# Side-chain swaps in a minibinder against fatty acyl-CoA reductase

The target was a fatty acyl-CoA reductase, possibly a single domain of the enzyme. Its binding site consisted mostly of loops, with some helix and strand residues, and mixed hydrophobic and charged side chains with exposed backbone.

Target sequence: MSTLPLSGKLALVTGASRGIGAATAEALGAAGAHVILTARTVAGLEEVEEHIHSAGGNATIAPLDLIDGESIGRLAQAVSGRWQALDVLVLNAATLGSLAAVPAIDAKEFARLLTLNIAAPQALIAAFDPMLRASANARVIAVTSSVATAPRAYWGGYGASKAALETLVSAYGEEVKNISAIRTHIVDPGATRTAMRARAFPGEDPATLKGPEVVGQAIVDLVLTDRPNGYHHRVD

Starting 81-residue minibinder: GRLSEEDAARLRAEAERMLRRFVKNERSRREYAAYILRNYEKWRAERGLTGEPSLEEFYRFLYSYGPGDFDNAEQIPEDED

This is the structural model for those sequences.
């Protein structure tokens, strides 16, 4: 029959215009979800929307600058006017910032990093909490990094932001686990073939890397599995 | 593995060029590049590598040093003004 595992479900993916976010949105759409695509730029979102529609899925574009907390609230209000529940929230948008030794981290760049990587996820959870609680089976997925738990020299700012994200999302899961169907999970995508990685490592053979679609499918599989709050999954 | 002075200088310059995308402060770039080279020499020694280094070998080291965490960014600070 035509019932897909996420048929009738609503998903929202941040950073959906490229890379892991785009692949995750496409995988959720292929699994039957209606996918709200957020990113700052429209053109990348239009391409992802077209891919989802061509595969028979459903998507809605919602351009959003995550630095603007009022815009997050307006998005949630608009979404709640059309859907009663949010079943999947993928917190993927992030910035690397500028890598630096800890004493050399620029304060303004660090504040921007913390805003995008910590405050925006907090604002998204706050804005969508009522719709997440309305879901019979909500999942909040935080896309993190190995440097959150295995610190690397010069990655301290970024790593701190991702460690904070893991703690924040896990605490939310602990607060809601006995009063809702919400579960929170942490995904470490690992090394993935993307444009940003190719620019960072120009000598790397891209054929040695998994594609972002592997990560997207792993997130769908995780959404469909009953795991405890704070379950941490590293994609091989 | 030990690097000749010429190879070390070449690979350090390469590391500095790569780091311009991710490290805005020039002093931090030089220090980080030097750190990268010290770890590359250690990585080679641990693997018994004694031949002439190549860019392919150097980038293979860099993969094990820096995982693919970059790809989560909706906002890519260095590529977009």
């Amino acid at each position: 029959m035509s019932t897909l595992p996420l048929s009738g479900k609503l998903a929202l993916v941040t950073g959906a215009s490229r890379g892991i976010g785009a692949a995750t949105a496409e995988a959720l759409g292929a699994a039957g979800a209606h996918v709200i695509l957020t990113a700052r730029t429209v053109a990348g979102l239009e391409e992802v929307e077209e891919h989802i529609h061509s595969a028979g899925g459903n998507a809605t574009i919602a351009p959003l600058d995550l630095i603007d907390g009022e815009s997050i609230g307006r998005l949630a209000q608009a979404v709640s006017g059309r859907w009663q529940a949010l079943d999947v929230l993928v917190l993927n948008a992030a910035t690397l910032g500028s890598l630096a030794a800890v004493p050399a981290i620029d304060a303004k760049e660090f504040a921007r990093l913390l805003t995008l990587n910590i405050a925006a996820p907090q604002a998204l959870i706050a804005a969508f909490d009522p719709m997440l609680r309305a879901s019979a089976n909500a999942r909040v997925i935080a896309v993190t990094s190995s440097v959150a738990t295995a610190p690397r020299a010069y990655w301290g700012g970024y790593g701190a932001s991702k460690a904070a994200l893991e703690t924040l999302v896990s605490a939310y899961g602990e607060e809601v686990k006995n009063i809702s169907a919400i579960r929170t999970h942490i995904v470490d995508p690992g090394a993935t073939r993307t444009a940003m990685r190719a620019r960072a490592f120009p000598g790397e053979d891209p054929a040695t890397l998994k594609g972002p679609e592997v990560v997207g499918q792993a997130i769908v599989d995780l959404v469909l599995t009953d795991r405890p709050n704070g379950y941490h999954h590293r994609v091989d | 593995g030990r690097l000749s002075e010429e190879d070390a200088a070449r690979l350090r310059a390469e590391a500095e060029r790569m780091l311009r995308r991710f490290v805005k402060n020039e002093r931090s770039r030089r220090e980080y590049a030097a750190y990268i080279l010290r770890n590359y020499e250690k990585w080679r020694a641990e693997r018994g590598l004694t031949g002439e280094p190549s860019l392919e070998e150097f980038y293979r080291f860099l993969y094990s040093y820096g995982p693919g965490d970059f790809d989560n960014a909706e906002q890519i600070p260095e590529d977009e003004d």

All structures and outcomes described here were computed and remain unverified by experiment. Each candidate was made from, and compared with, the best design so far, called the baseline.

## Phe22Ile and Phe70Leu

For Phe22Ile with Phe70Leu, the predicted outcome was essentially no change in affinity. In the binder's first helix, Phe22 lay against target Leu96, Leu99 and Ala200. Isoleucine kept both leucine contacts but lost Ala200 and a backbone hydrogen bond to target Ser98. At binder loop position 70, leucine retained target Trp155 and traded Phe201 for Leu96 and Met196. Aliphatic side chains apparently sufficed on these hydrophobic surfaces, but neither swap was kept.

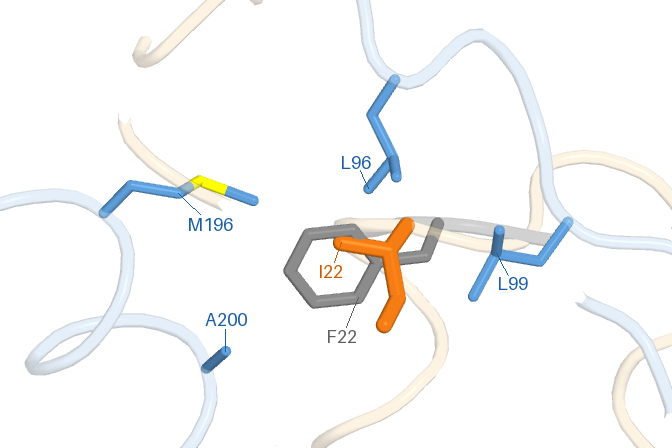
Phe22Ile is shown with the old side chain in gray, the new one in orange, and target Leu96, Leu99, Met196 and Ala200 in blue. Here and below, any dashes link polar atoms that lie close in one sampled model; the text goes by what most predictions agree on, which may be fewer bonds.

## Ser28Ala

Following Ser28Ala, the complex showed impaired predicted binding. Ser28, in the binder's second helix, had only grazed target Ala104 and Tyr154, yet the alanine candidate could not be placed reliably. The hydroxyl may have mattered, although those faint contacts did not explain the loss. Serine stayed.

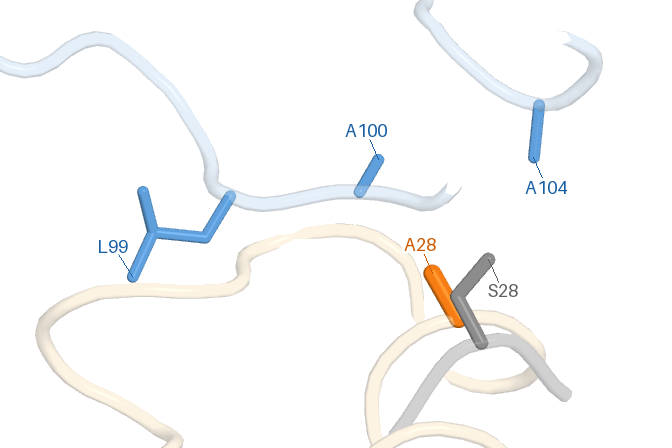
Ser28Ala is shown near target Leu99, Ala100 and Ala104.

## Tyr59Phe and Phe70Val

The binder bearing Tyr59Phe and Phe70Val was expected to bind about as well as the baseline. In its third helix, position 59 met target Pro202 and Gly203 with or without the hydroxyl, while Val70 preserved the contacts with target Trp155 and Phe201. Binder Arg21 gained contact with target Met196, and binder Tyr63 lost its hydrogen bond to target Gly203. The largely conserved packing may explain the tie, which left the baseline in place.

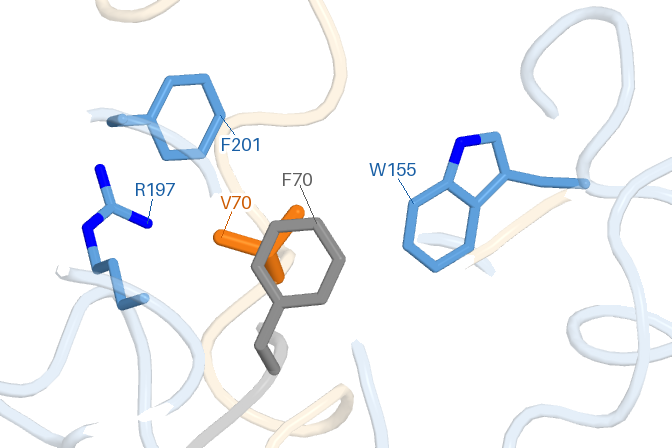
Phe70Val is shown with target Trp155, Arg197 and Phe201, with the old binder overlaid on the new pose.

## Phe70Val and Gln75Met

For the bound complex, Phe70Val with Gln75Met was modelled as roughly affinity-neutral. The pose shifted, and binder Val70 only brushed target Trp155 and Met196, whereas phenylalanine had rested on Trp155 and Phe201. Binder Met75 replaced a loosely engaged loop glutamine and settled against target Met196, perhaps offsetting that loss. Neither swap was retained.

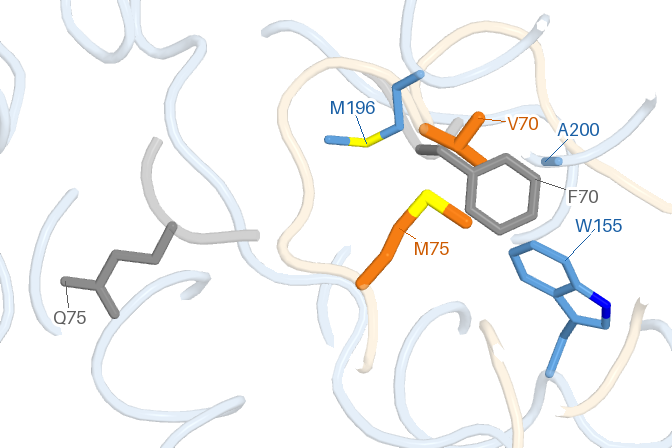
Gln75Met and Phe70Val are shown with target Trp155, Met196 and Ala200, with the old binder overlaid on the new pose.

## Gly66Phe and Gln75Pro

For Gly66Phe with Gln75Pro, the prediction was a large gain of affinity. In the binder's loop, Gly66 had scarcely reached target Arg152, whereas Phe66 packed against target Phe201. Binder Pro75 made only glancing contact with target Met196 and Arg199. New backbone hydrogen bonds linked binder Tyr63 to target Arg197 and binder Ala73 to target Arg18, and binder Pro67 met target Val147.

Aromatic packing plausibly helped, and both removing glycine and adding proline could have stiffened the loop, but the contributions were not separated. This candidate became the baseline.

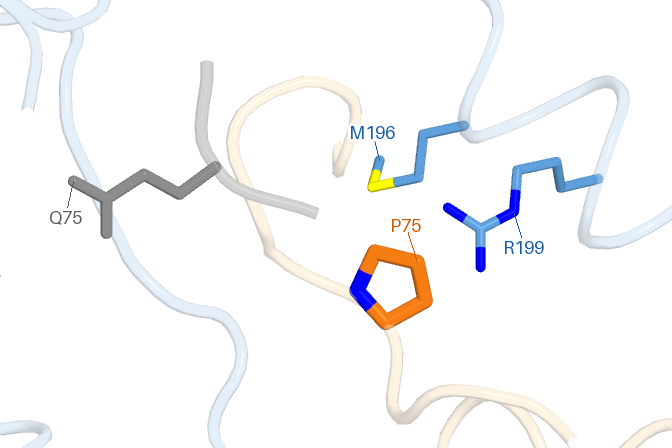
Gln75Pro is shown with target Met196 and Arg199, with the old binder overlaid on the new pose.

## Phe66Asp and Asp71Asn

After Phe66Asp and Asp71Asn, predicted binding weakened. Binder Asp66 still touched target Phe201 and formed a salt bridge with Arg197. Binder Asp71 had nestled against target Gly19, Ile20 and Thr194, hydrogen bonding to Thr194 and the Ile20 backbone; asparagine exchanged all of this for contact with Arg197. The salt bridge apparently could not compensate for losing the aromatic ring, the carboxylate's hydrogen bonds, or both. The pair was discarded.

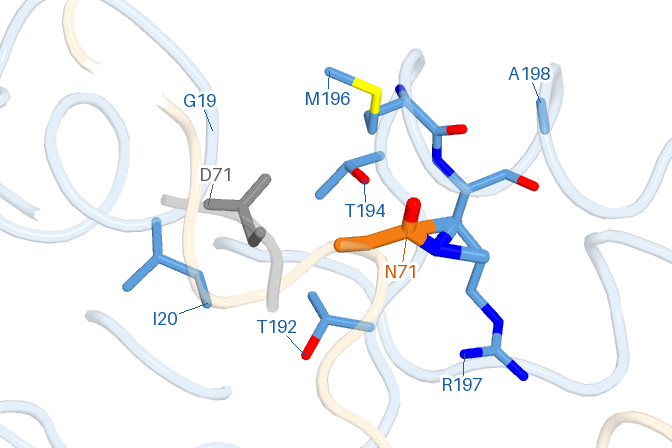
Asp71Asn is shown with target residues including Gly19, Ile20, Thr194 and Arg197.

## Met18Ile

The binder carrying Met18Ile was predicted to hold the target about as well as the baseline. Both side chains reached target Phe201 from the first helix, suggesting that either hydrophobic shape would serve. A new salt bridge between binder Glu78 and target Arg199 brought no evident advantage, and methionine stayed.

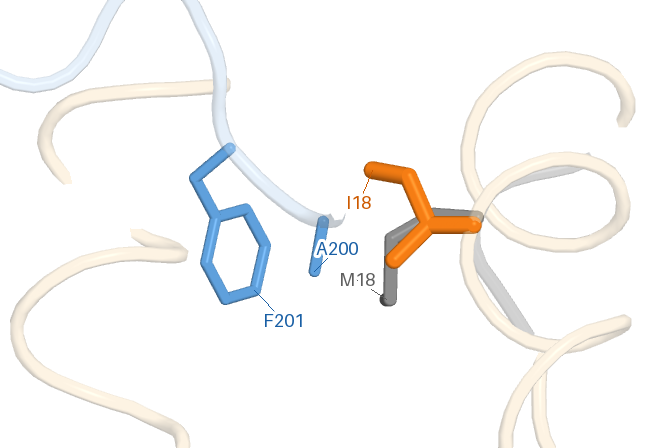
Met18Ile is shown beside target Ala200 and Phe201.

## Asp69Tyr and Asp71Pro

In the modelled complex, Asp69Tyr with Asp71Pro was a strongly affinity-reducing change. No reliable pose emerged. Previously, binder Asp69 had hydrogen bonded to target Ser145, and binder Asp71 to target Ile20 and Thr194. Tyrosine adds bulk, while proline restricts the backbone and has no polar side chain, so this candidate alone could not implicate either. The baseline stood.

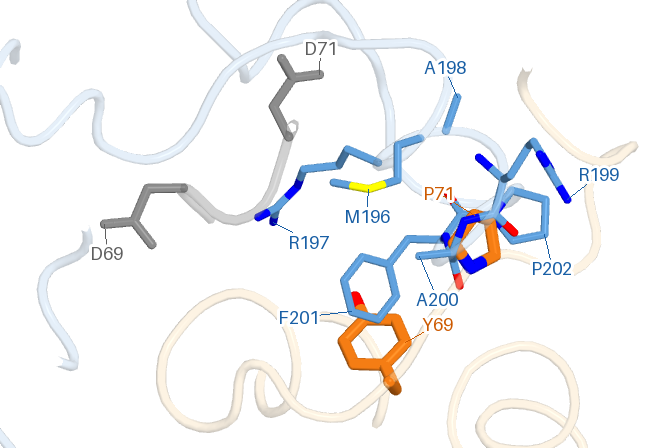
The Asp69Tyr and Asp71Pro candidate is overlaid on the earlier pose, beside target residues Met196 through Pro202.

## Asp69Tyr

For Asp69Tyr alone, the predicted outcome was little change in affinity. Aspartate had bonded to target Ser145 but sat near the like charge of target Asp188. Tyrosine instead lay against target Val147, Arg152 and Trp155 and hydrogen bonded to Arg152, while binder Pro67 lost its contacts with Val147 and Trp155. This apparently even trade suggested that the preceding loss arose from Asp71Pro, alone or in combination. The swap was not adopted.

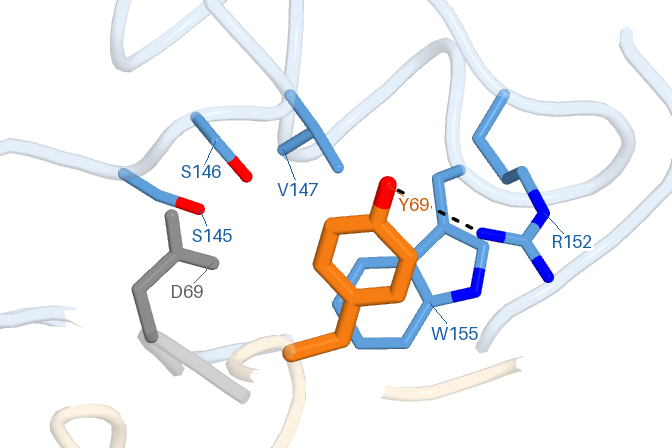
Asp69Tyr is shown with target Ser145, Ser146, Val147, Arg152 and Trp155, with the old binder overlaid on the new pose.

## Met18Arg and Tyr32Ala

Following Met18Arg and Tyr32Ala, computed binding was severely impaired. The candidate had no dependable placement. The first swap put a charge where binder Met18 had met target Phe201. The second removed a ring in the second helix that had rested on target Tyr154, along with a hydrogen bond to Trp155. Either could have disrupted the fit to these aromatic residues, and both were dropped.

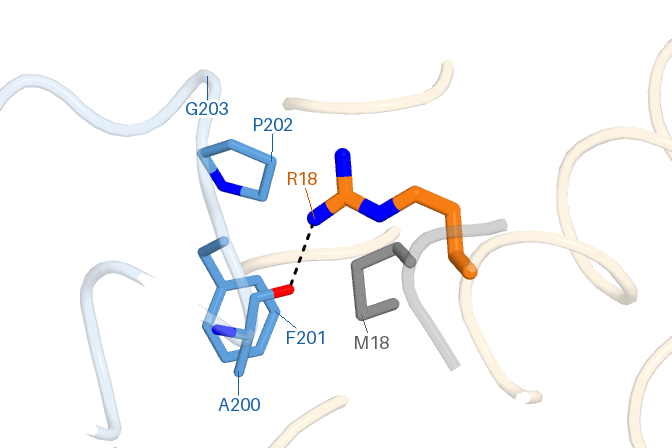
Met18Arg is shown near target Ala200, Phe201, Pro202 and Gly203.

## Phe22Tyr and Leu62Gly

The binder bearing Phe22Tyr and Leu62Gly was expected to bind less well than the baseline. Binder Tyr22 kept target Leu96 and Leu99 but lost Ala200, as isoleucine had in an earlier neutral pair. Binder position 62 only skimmed target Phe201 before and after. A hydroxyl in a hydrophobic patch or a glycine loosening the third helix could have been responsible; neighboring Tyr63 did lose its backbone hydrogen bond to target Arg197. Neither swap was kept.

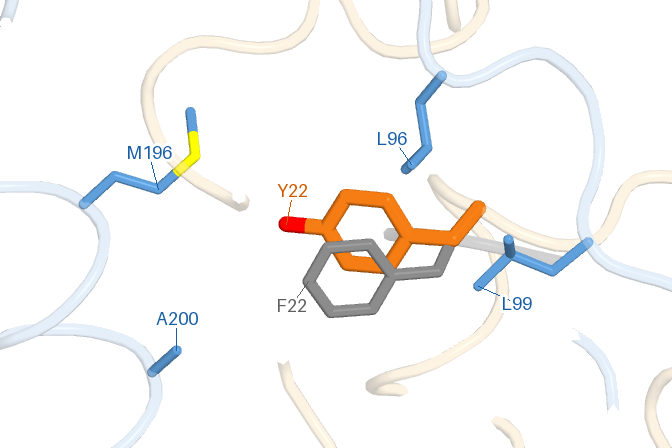
Phe22Tyr is shown among target Leu96, Leu99, Met196 and Ala200.

## Lys24Val

For the complex, Lys24Val was predicted to be affinity-reducing. At this binder loop position, valine preserved the backbone hydrogen bond to target Ser98 and packed against it, but could not replace lysine's salt bridge with target Glu109. Losing that charge pair was the likely cost, and lysine remained.

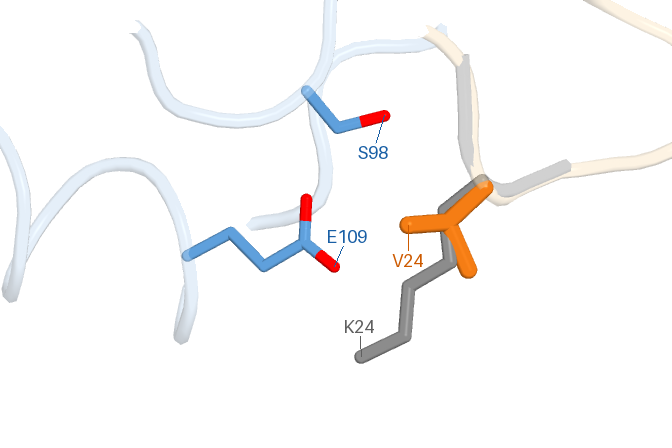
Lys24Val is shown with target Ser98 and Glu109.

## Tyr63Glu

For Tyr63Glu, the prediction was a loss of affinity. From the binder's third helix, Tyr63 had packed against target Phe201 and Glu204 and hydrogen bonded to the backbone of Gly203 and Glu204. Glutamate retained only the Glu204 contact, bringing two negative charges together. Lost interactions and repulsion probably both contributed, and the swap was rejected.

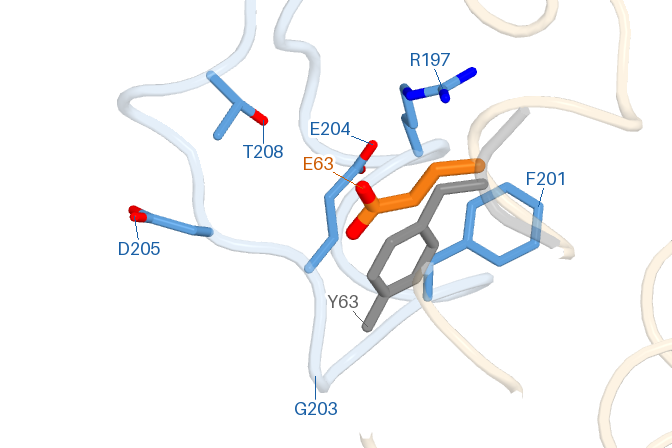
Tyr63Glu is shown with target residues including Arg197, Phe201, Gly203 and Glu204.

## Tyr65Trp

Following Tyr65Trp, the complex showed improved predicted binding. Either residue, at the end of the binder's third helix, made the same backbone hydrogen bond to target Arg152, so local contacts did not explain the gain. The adjoining loop may have seated better: binder Asp69 gained a hydrogen bond to target Ser146, binder Asn72 met target Val143, and binder Ala73 moved from target Met196 to Thr95. The swap was carried forward.

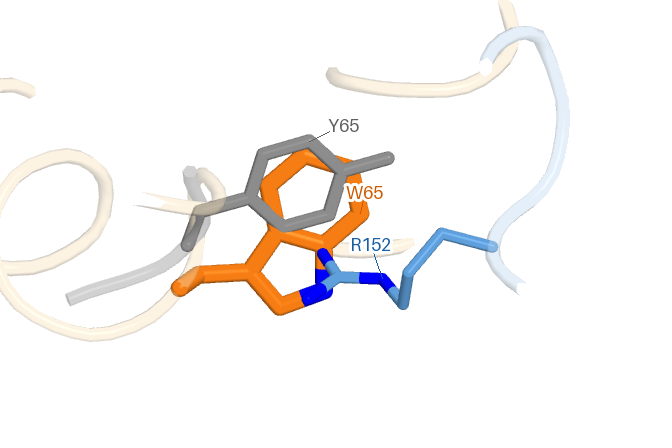
Tyr65Trp is shown beside target Arg152.

## Val23Thr and Tyr35His

The binder with Val23Thr and Tyr35His was predicted to bind better than the baseline. In the loop after the first helix, threonine kept valine's contact with target Leu99 and added a hydrogen bond to its backbone. Binder His35, like the tyrosine before it, lay against target Ala153 and Tyr154. Binder Ser28 gained a hydrogen bond to the target Ala101 backbone, and binder Glu31 and Trp65 gained packing against target Tyr154 and Arg152, respectively.

Threonine's hydroxyl on a valine-like shape offered a plausible explanation, although neither swap was tested alone. Both were kept.

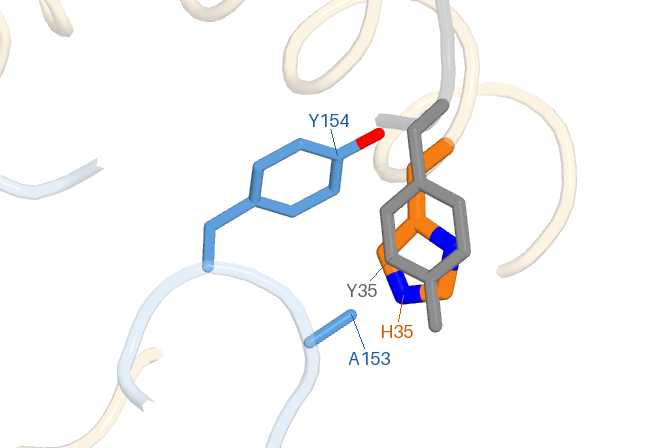
Tyr35His is shown with target Ala153 and Tyr154.

## The design with Val23Thr, Tyr35His, Tyr65Trp, Gly66Phe and Gln75Pro

The best design overall combined these five swaps. Its predicted binding was far better than that of the starting design, and its interface was modelled with confidence.

Final sequence: GRLSEEDAARLRAEAERMLRRFTKNERSRREYAAHILRNYEKWRAERGLTGEPSLEEFYRFLYSWFPGDFDNAEPIPEDED

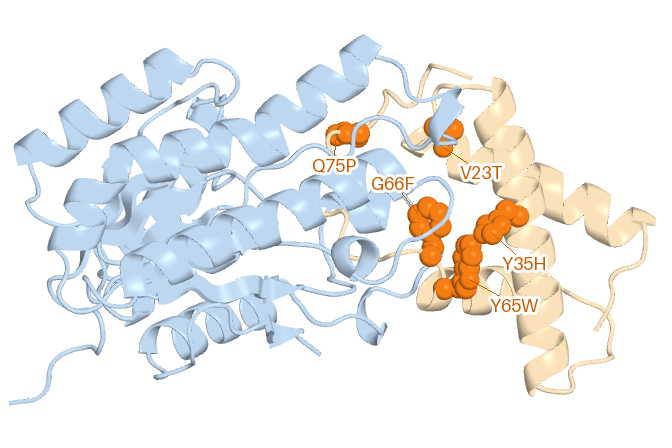
The whole final complex is shown with the target in pale blue, the binder in pale orange and the side chains that differ from the start as orange spheres.

The predictions favored hydrophobic coverage of target Leu96, Leu99, Trp155 and Phe201, supplied by binder Met18, Phe22, Phe66 and Phe70. Aliphatic replacements were tolerated at positions 18, 22 and 70. Rings with polar groups suited binder positions 32 and 35 beside target Tyr154, and position 63 beside target Glu204, while tryptophan was preferred to tyrosine at 65.

The favored designs also made specific polar contacts: binder Thr23 and Ser28 with the target backbone at Leu99 and Ala101, binder Lys24 with target Glu109, and binder Asp71 with target Ile20 and Thr194. Binder position 69 accepted aspartate or tyrosine, and Pro75 rested on target Met196.

On the binder, the predictions argued against removing the Ser28 hydroxyl or the Lys24 charge, and against glutamate at 63. Less certainly, because the evidence came from paired swaps, they disfavored replacing Asp71, placing charge at 18 or 66, truncating Tyr32, and combining tyrosine at 22 with glycine at 62.